Engineer: The target is an ArsR/SmtB family transcription factor from Actinomycetes.

Target sequence: MSDSNRLHLLLLLAEGSRSVRELTELSGMSQTLVSHHLTPLREQGLVTVTPRGRSNVYALCCEALAGPVRLLATLAALTPEGADACCADRSA

Starting binder: SLFGHWSRSRLERALRLGKRELEELIEARKNGSEKYPNYSEKRLEMFIGIMKAFIRELKEALAAQ

This is the structural model for those sequences.
């Protein structure tokens, strides 16, 4: 159950960076539930967050992409939007 | 399902890659791995759970085709 919700959020982020509001609208989850799942994803380095005005924008973290997050991003990149979804690797 | 709009060939490719990745994650949890250096046990368990959900959803989408 919770793994399916996290998967859904990661797939949406593989298609492009999203705010919590956008993830809520696209996933159909409540804002509270979206935020609940984003916290462990960020803590474990699967997503990054960047403030934008009063909103936070989430994206997949390329630095964590040595496995399943890279797989999701690669599969999503079979669409043009997915090709740009990977977070910038500023240290590389 | 989450993958209802994916083509059959895309679903089949994703399933093959996902199963391979899951095997590598399980091996890394058990014995360590060059692919996942310095991954915590919590990070590995999260990846394993997400990959299992991914595989399950792909199989369901293929069965619905």
């Amino acid at each position: 159950m919770s793994d399916s919700n996290r998967l859904h959020l990661l797939l949406l982020l593989a298609e492009g960076s999203r705010s919590v509001r956008e993830l809520t609208e696209l996933s159909g989850m409540s804002q509270t539930l979206v935020s609940h799942h984003l916290t462990p994803l960020r803590e474990q380095g699967l997503v990054t967050v960047t403030p934008r005005g009063r909103s936070n924008v989430y994206a997949l973290c390329c630095e964590a992409l040595a496995g399943p997050v890279r797989l999701l991003a690669t599969l999503a990149a079979l669409t043009p939007e997915g090709a740009d979804a990977c977070c910038a690797d500023r240290s590389a | 399902s989450l993958f209802g709009h994916w083509s059959r060939s895309r679903l089949e490719r994703a399933l093959r890659l996902g199963k391979r990745e899951l095997e590598e994650l399980i091996e890394a949890r058990k014995n360590g791995s060059e692919k996942y250096p310095n991954y915590s046990e919590k990070r590995l368990e999260m990846f394993i759970g997400i990959m299992k959900a991914f595989i399950r959803e792909l199989k369901e989408a293929l069965a619905a085709q």

Analyst: All structures and outcomes here are computed predictions, not experimental measurements.

Engineer: Take L2F/G18A/F47N. Binder L2 rests on target L7 and H8, G18 grazes L71, and F47, in helix 2, meets L46, P68 and V69. Is binding better or worse?

Analyst: Better; predicted binding improves, and this becomes the reference. F2 lies against target H8 and L11, A18 has no steady contact, and N47 hydrogen-bonds to the A66 backbone. Binder E57 also gains a bond to target H8. A small amide may suit exposed backbone better than a ring, though the mutations share the credit.

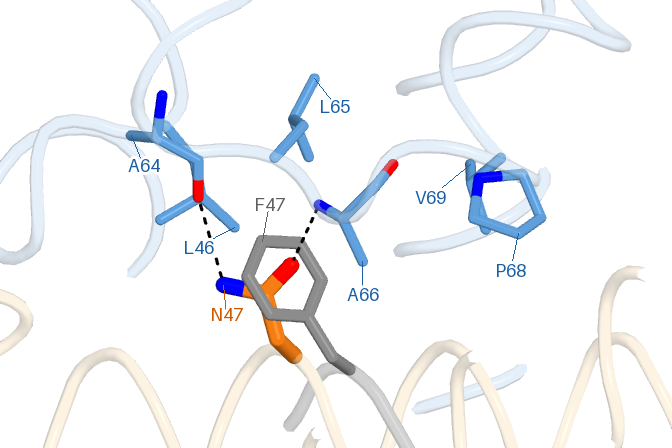
F47N near target L46, A66 and P68, with the old side chain gray, the new one orange and target residues blue. These views use one predicted model apiece and draw its polar contacts as dashes; only those that persist from model to model count as bonds in the text.

Engineer: In A14E/R43Q, binder A14 has no steady partner, while R43 bonds with target Q44 and touches A64. Is it correct that this outperforms the reference?

Analyst: Incorrect; it is predicted to underperform badly. Q43 still bonds to target Q44 but misses A64, and binder E57 loses H8. E14 brushes target P68 and L71, nonpolar neighbors that probably suit a charge poorly.

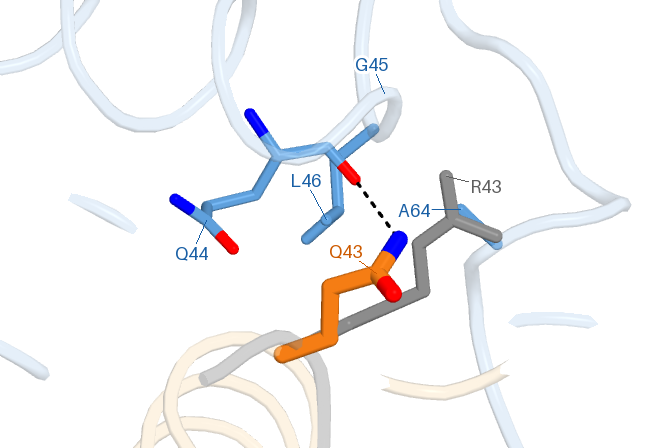
R43Q near target Q44, L46 and A64.

Engineer: Would W6F/I50L/A53T outcompete the reference? Binder W6 skims target L72, I50 contacts L7 and L10, and A53 meets D3.

Analyst: No, it would be expected to lose. F6 reaches target L75 and L78, L50 adds R6, and T53 adds S4 and L7. These added contacts don't explain the decline.

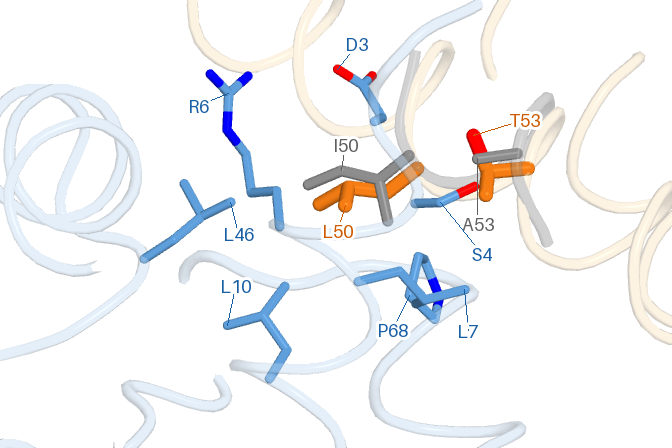
I50L and A53T near target D3, R6, L7 and L10.

Engineer: With S40F/I50A, the binder's loop residue S40 bonds to target Q44, and I50 sits against L7 and L10. Does binding rise or fall?

Analyst: Predicted binding falls sharply, and no reliable complex emerges. Phenylalanine removes the serine hydroxyl, and alanine probably leaves a gap beside the target leucines. Either could be responsible.

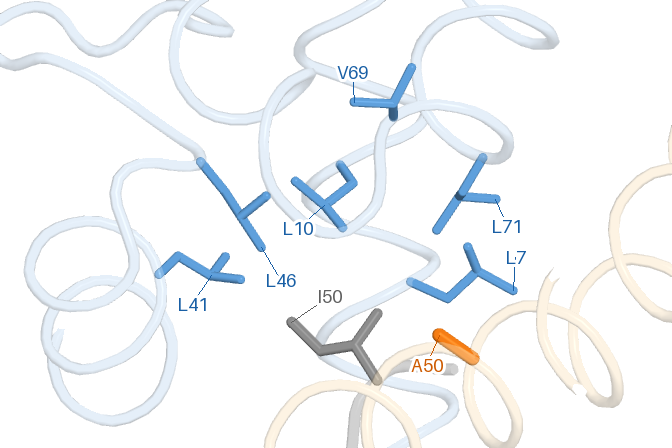
I50A near target L7, L10 and L46.

Engineer: Is it fair to say F2M/P37R/N47F beats the reference? Binder F2 covers target H8 and L11, P37 has no lasting contact, and N47 bonds to the A66 backbone.

Analyst: No; it underperforms in the predictions. M2 keeps only target H8, and R37 finds no partner. F47 returns to target L46, P68 and V69, but its ring cannot make the backbone bond, which plausibly contributes.

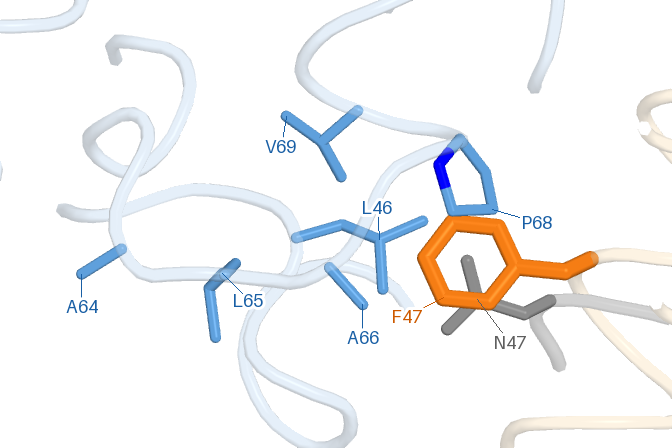
N47F near target L46, A66, P68 and V69.

Engineer: In L25V/R43F/E57D, binder L25 grazes target A66, R43 engages Q44 and A64, and E57 bonds to S4 and H8. Would the mutant win out?

Analyst: It would likely lose, by the predictions. V25 skims target G67, and F43 lies on Q44, L46 and A66 but lacks arginine's hydrogen-bond donors. D57 merely brushes target L7, probably too short to reach glutamate's partners.

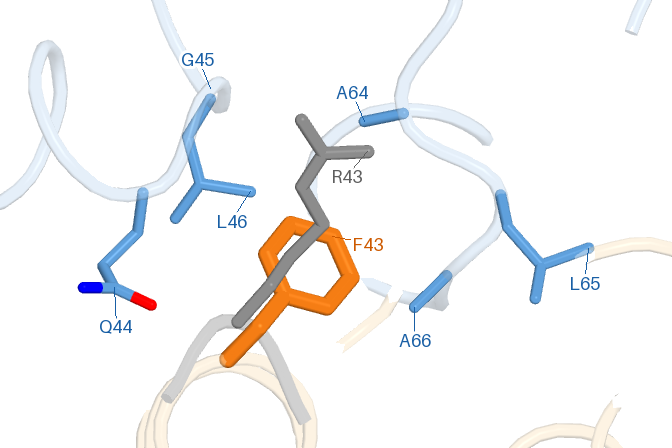
R43F near target Q44, L46, A64 and A66.

Engineer: Should I order L17K? Binder L17, in helix 1, has no steady target contact. Is it better or worse?

Analyst: Neither; predicted binding is about the same, so the reference stays. K17 only grazes target P68, suggesting that its charge can remain in solvent in this pose.

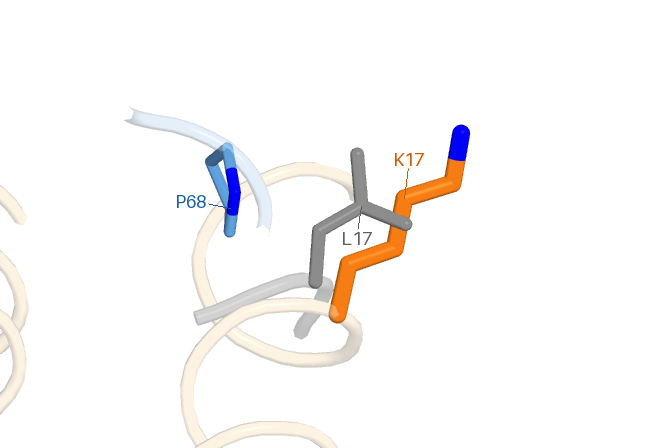
L17K near target P68.

Engineer: For A14I/A53Y, binder A14 has no stable contact and A53 touches target D3. Am I correct that it surpasses the reference?

Analyst: No, its predicted binding is far weaker. I14 reaches target L71, and Y53 moves onto L7. Binder R56 loses its bond to target S4, and E57 loses H8, so the bulky tyrosine may be crowding its polar neighbors away.

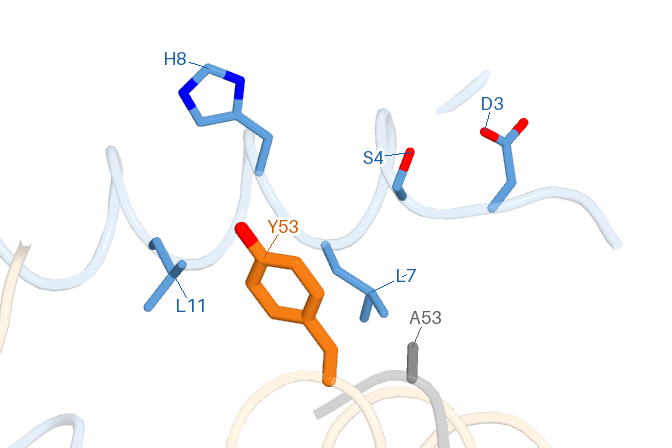
A53Y near target D3, S4, L7 and H8.

Engineer: Could F3L/S40P/E57D displace the reference? Binder F3 rests on target L11, S40 bonds to Q44, and E57 bonds to S4 and H8.

Analyst: Probably not; it is predicted to bind less well. L3 has no steady contact, P40 only skims target Q44, and D57 again just brushes L7. Each replacement gives up an interaction, so the cost may be shared.

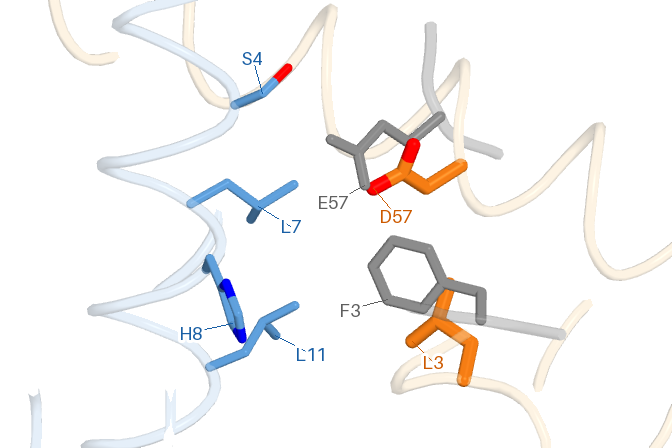
E57D and F3L near target S4, H8 and L11.

Engineer: In E21T/K42T/I50M, binder E21 bonds to the target's G67 backbone and touches P68, K42 meets Q44, and I50 meets L7 and L10. Which way does binding go?

Analyst: Down, as modelled. T21 keeps target P68 but loses the bond, T42 keeps Q44, and M50 trades L7 for R6. Threonine may lack the reach, and flexible methionine may fit less snugly than isoleucine.

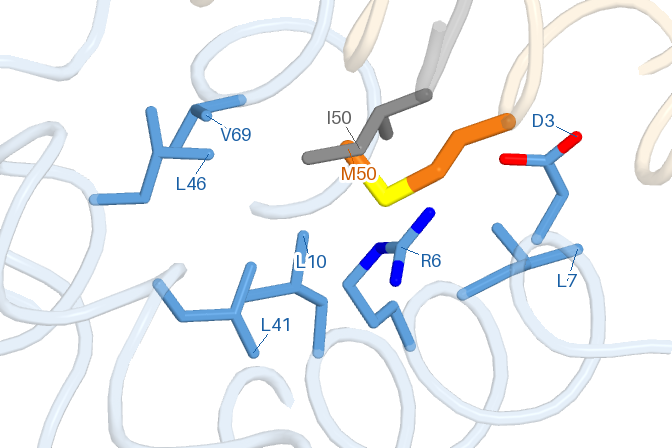
I50M near target R6, L7 and L10.

Engineer: Is it true that Y39V/N47A/F54K outperforms the reference? Binder Y39 bonds to the backbone of target A64 and L65, N47 to that of A66, and F54 lies on L7 and L72.

Analyst: No; it is predicted to do far worse, with no dependable pose. Valine and alanine side chains cannot hydrogen-bond, and lysine would bring charge among target leucines. Any of these could undo the fit.

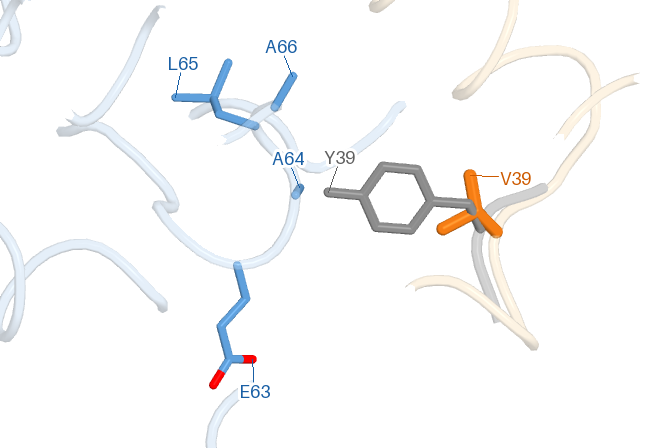
Y39V, laid onto the reference pose, near target E63, A64, L65 and A66.

Engineer: Would A53T alone outcompete the reference? Binder A53, in helix 2, touches target D3.

Analyst: Yes, it is expected to, and it becomes the reference. T53 keeps target D3 and adds L7, while binder F54 gains P68. A small branched side chain seems to fill this spot without tyrosine's crowding. The earlier W6F/I50L/A53T decline therefore probably involved the other mutations.

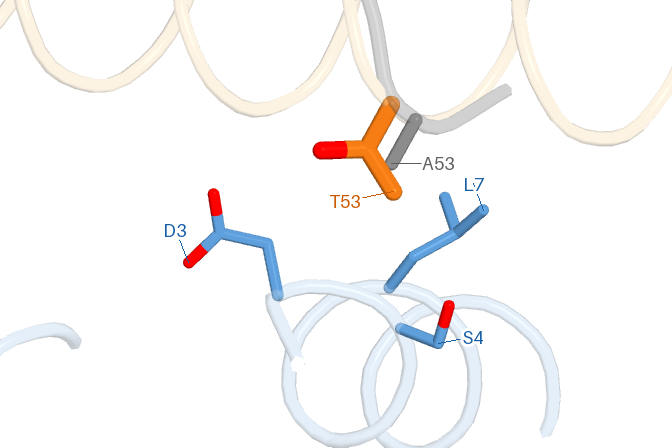
A53T near target D3, S4 and L7.

Engineer: Consider L17K/N47Y. Binder L17 now grazes target P68, and N47 bonds to the backbone of A64 and A66. Better or worse?

Analyst: Much worse; predicted binding drops steeply. K17 lies on target L71 and L75, Y47 settles on L46, P68 and V69, and binder E21 loses its G67 bond. Since L17K was tolerated earlier, the lost asparagine bonds are the likelier cause.

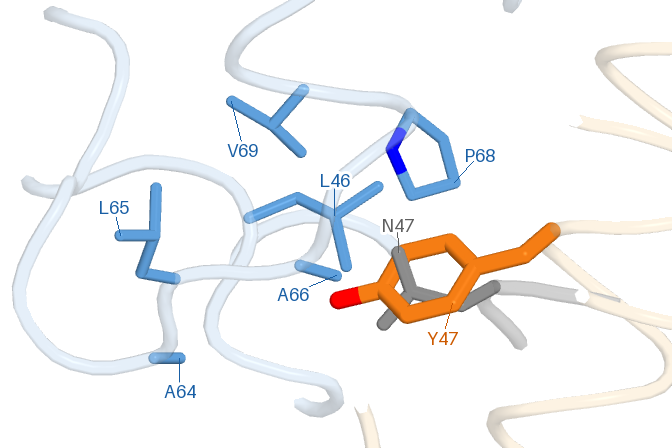
N47Y near target L46, A64, A66 and P68.

Engineer: And N47F alone, replacing that same backbone-bonding asparagine? Is it correct that it beats the reference?

Analyst: Incorrect; it falls far behind in the predictions. F47 contacts target L46, P68 and V69, and the pose shifts, taking binder E21 and L25 off A66. This isolates position 47, where nonpolar packing apparently cannot replace asparagine's hold on the backbone.

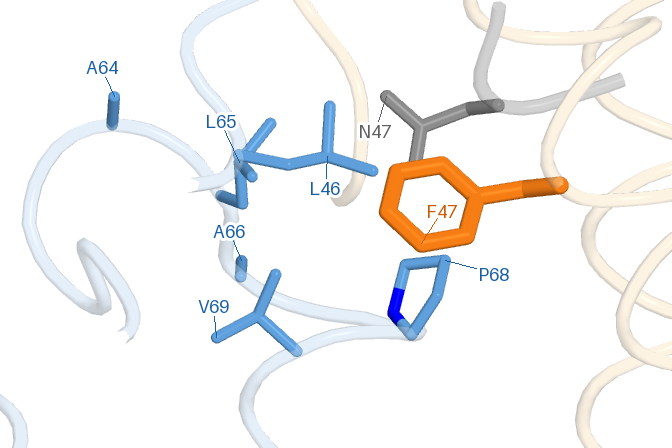
N47F near target A64, A66, P68 and V69.

Engineer: In E21L/Y39K/G49Q, binder E21 bonds to the backbone of target G67, Y39 to that of E63, A64 and L65, and G49 skims R6. Would it win against the reference?

Analyst: No, it is expected to lose. L21 moves to target R70 and L71, K39 has no steady contact, and Q49 still only skims R6. Losing the backbone bonds from binder positions 21 and 39 probably outweighs the new packing.

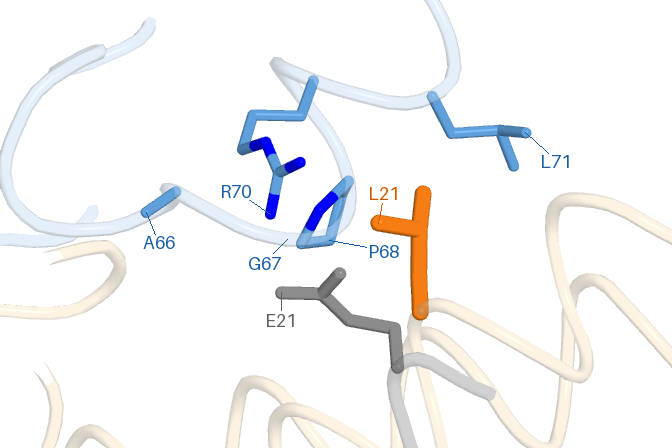
E21L near target G67, R70 and L71.

Engineer: What about R43H/I50L/F54R? Binder R43 bonds to the target's Q44 backbone, I50 contacts R6 and L10, and F54 contacts L7 and P68. Stronger or weaker?

Analyst: Far weaker as predicted, with no trustworthy placement. Like lysine earlier, R54 would put charge against a nonpolar surface, although the mutations at 43 and 50 could also contribute.

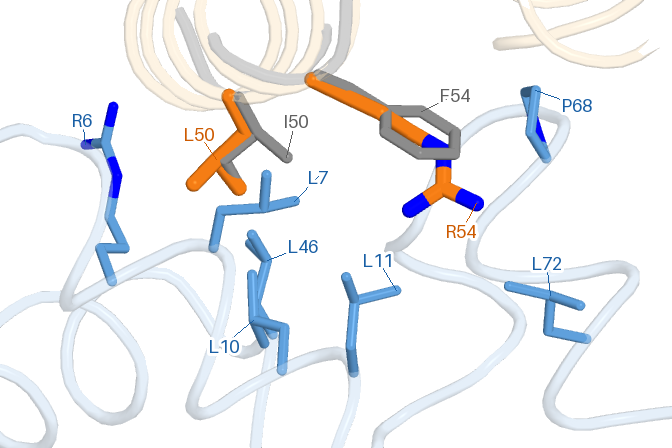
I50L and F54R, laid onto the reference pose, near target L7, L10 and P68.

Engineer: With W6F/K42E, binder loop residue W6 has no steady contact, and K42 touches target Q44. Is it correct to say this outperforms the reference?

Analyst: Correct; predicted binding improves, making it the reference. F6 lies on target L75, which binder F3 and A14 now reach too. E42 keeps target Q44, so the contacts don't explain any effect of reversing the charge. The smaller ring may help the loop settle, but neither mutation is isolated.

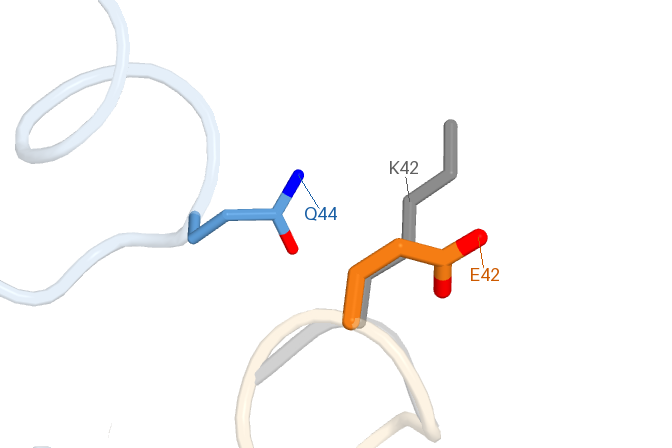
K42E near target Q44.

Engineer: Would R43Q/I50V outcompete the reference? Binder R43 bonds to the target's Q44 backbone and touches L46 and A64, while I50 meets R6, L10 and P68.

Analyst: No, it is predicted to lose heavily, without a reliable pose. Both replacements are shorter, so glutamine may miss target A64, as before, and valine may leave space unfilled.

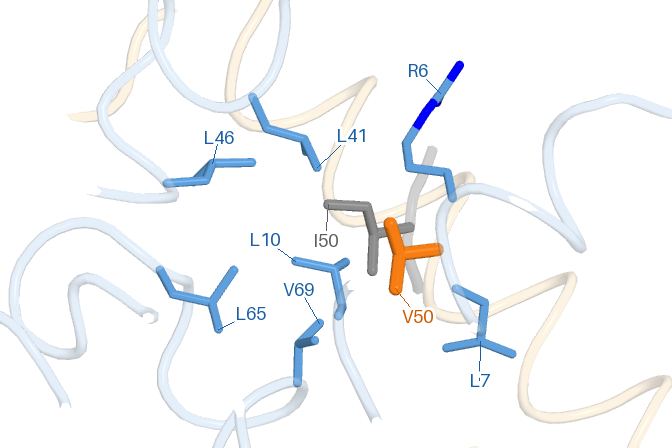
I50V near target R6, L10 and L46.

Engineer: Which design is best overall?

Analyst: The one carrying L2F/W6F/G18A/K42E/F47N/A53T. It is predicted to bind far better than the start, with a confidently modelled interface.

Final binder: SFFGHFSRSRLERALRLAKRELEELIEARKNGSEKYPNYSEERLEMNIGIMKTFIRELKEALAAQ

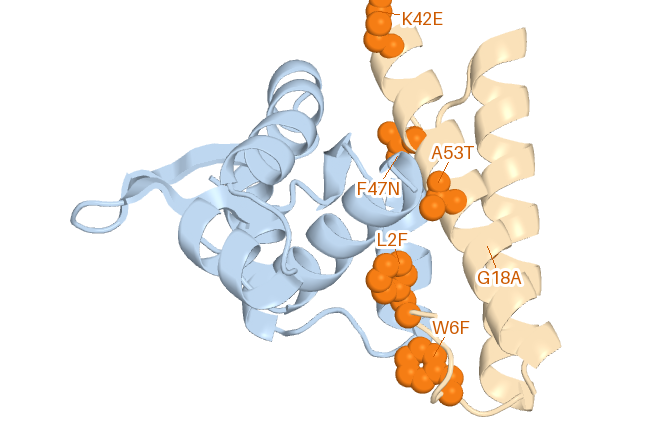
The final complex, with the target pale blue, the binder pale orange and side chains that differ from the start as orange spheres.

Engineer: What does this target want from a binder?

Analyst: The predictions favor nonpolar cover for its leucines, edged by hydrogen bonds. Binder F2, F3 and F6 together cover target L7, L11 and L75, while M46, I50, M51 and F54 span L10, L46, P68 and L71.

The clearest single-position preferences are at binder 47, for asparagine bonding to the backbone around target A64 to A66, and at 53, for a compact threonine beside D3 and L7. Binder Y39 and R43 add backbone bonds, and the long side chains of E21, R56 and E57 reach target R70, D3 and S4, respectively.

The predictions disfavor an aromatic ring at binder 47. Less certainly, because these came in combinations, they disfavor positive charge at 54, bulk at 53, aspartate at 57 and the replacements tried for Y39, R43 and I50.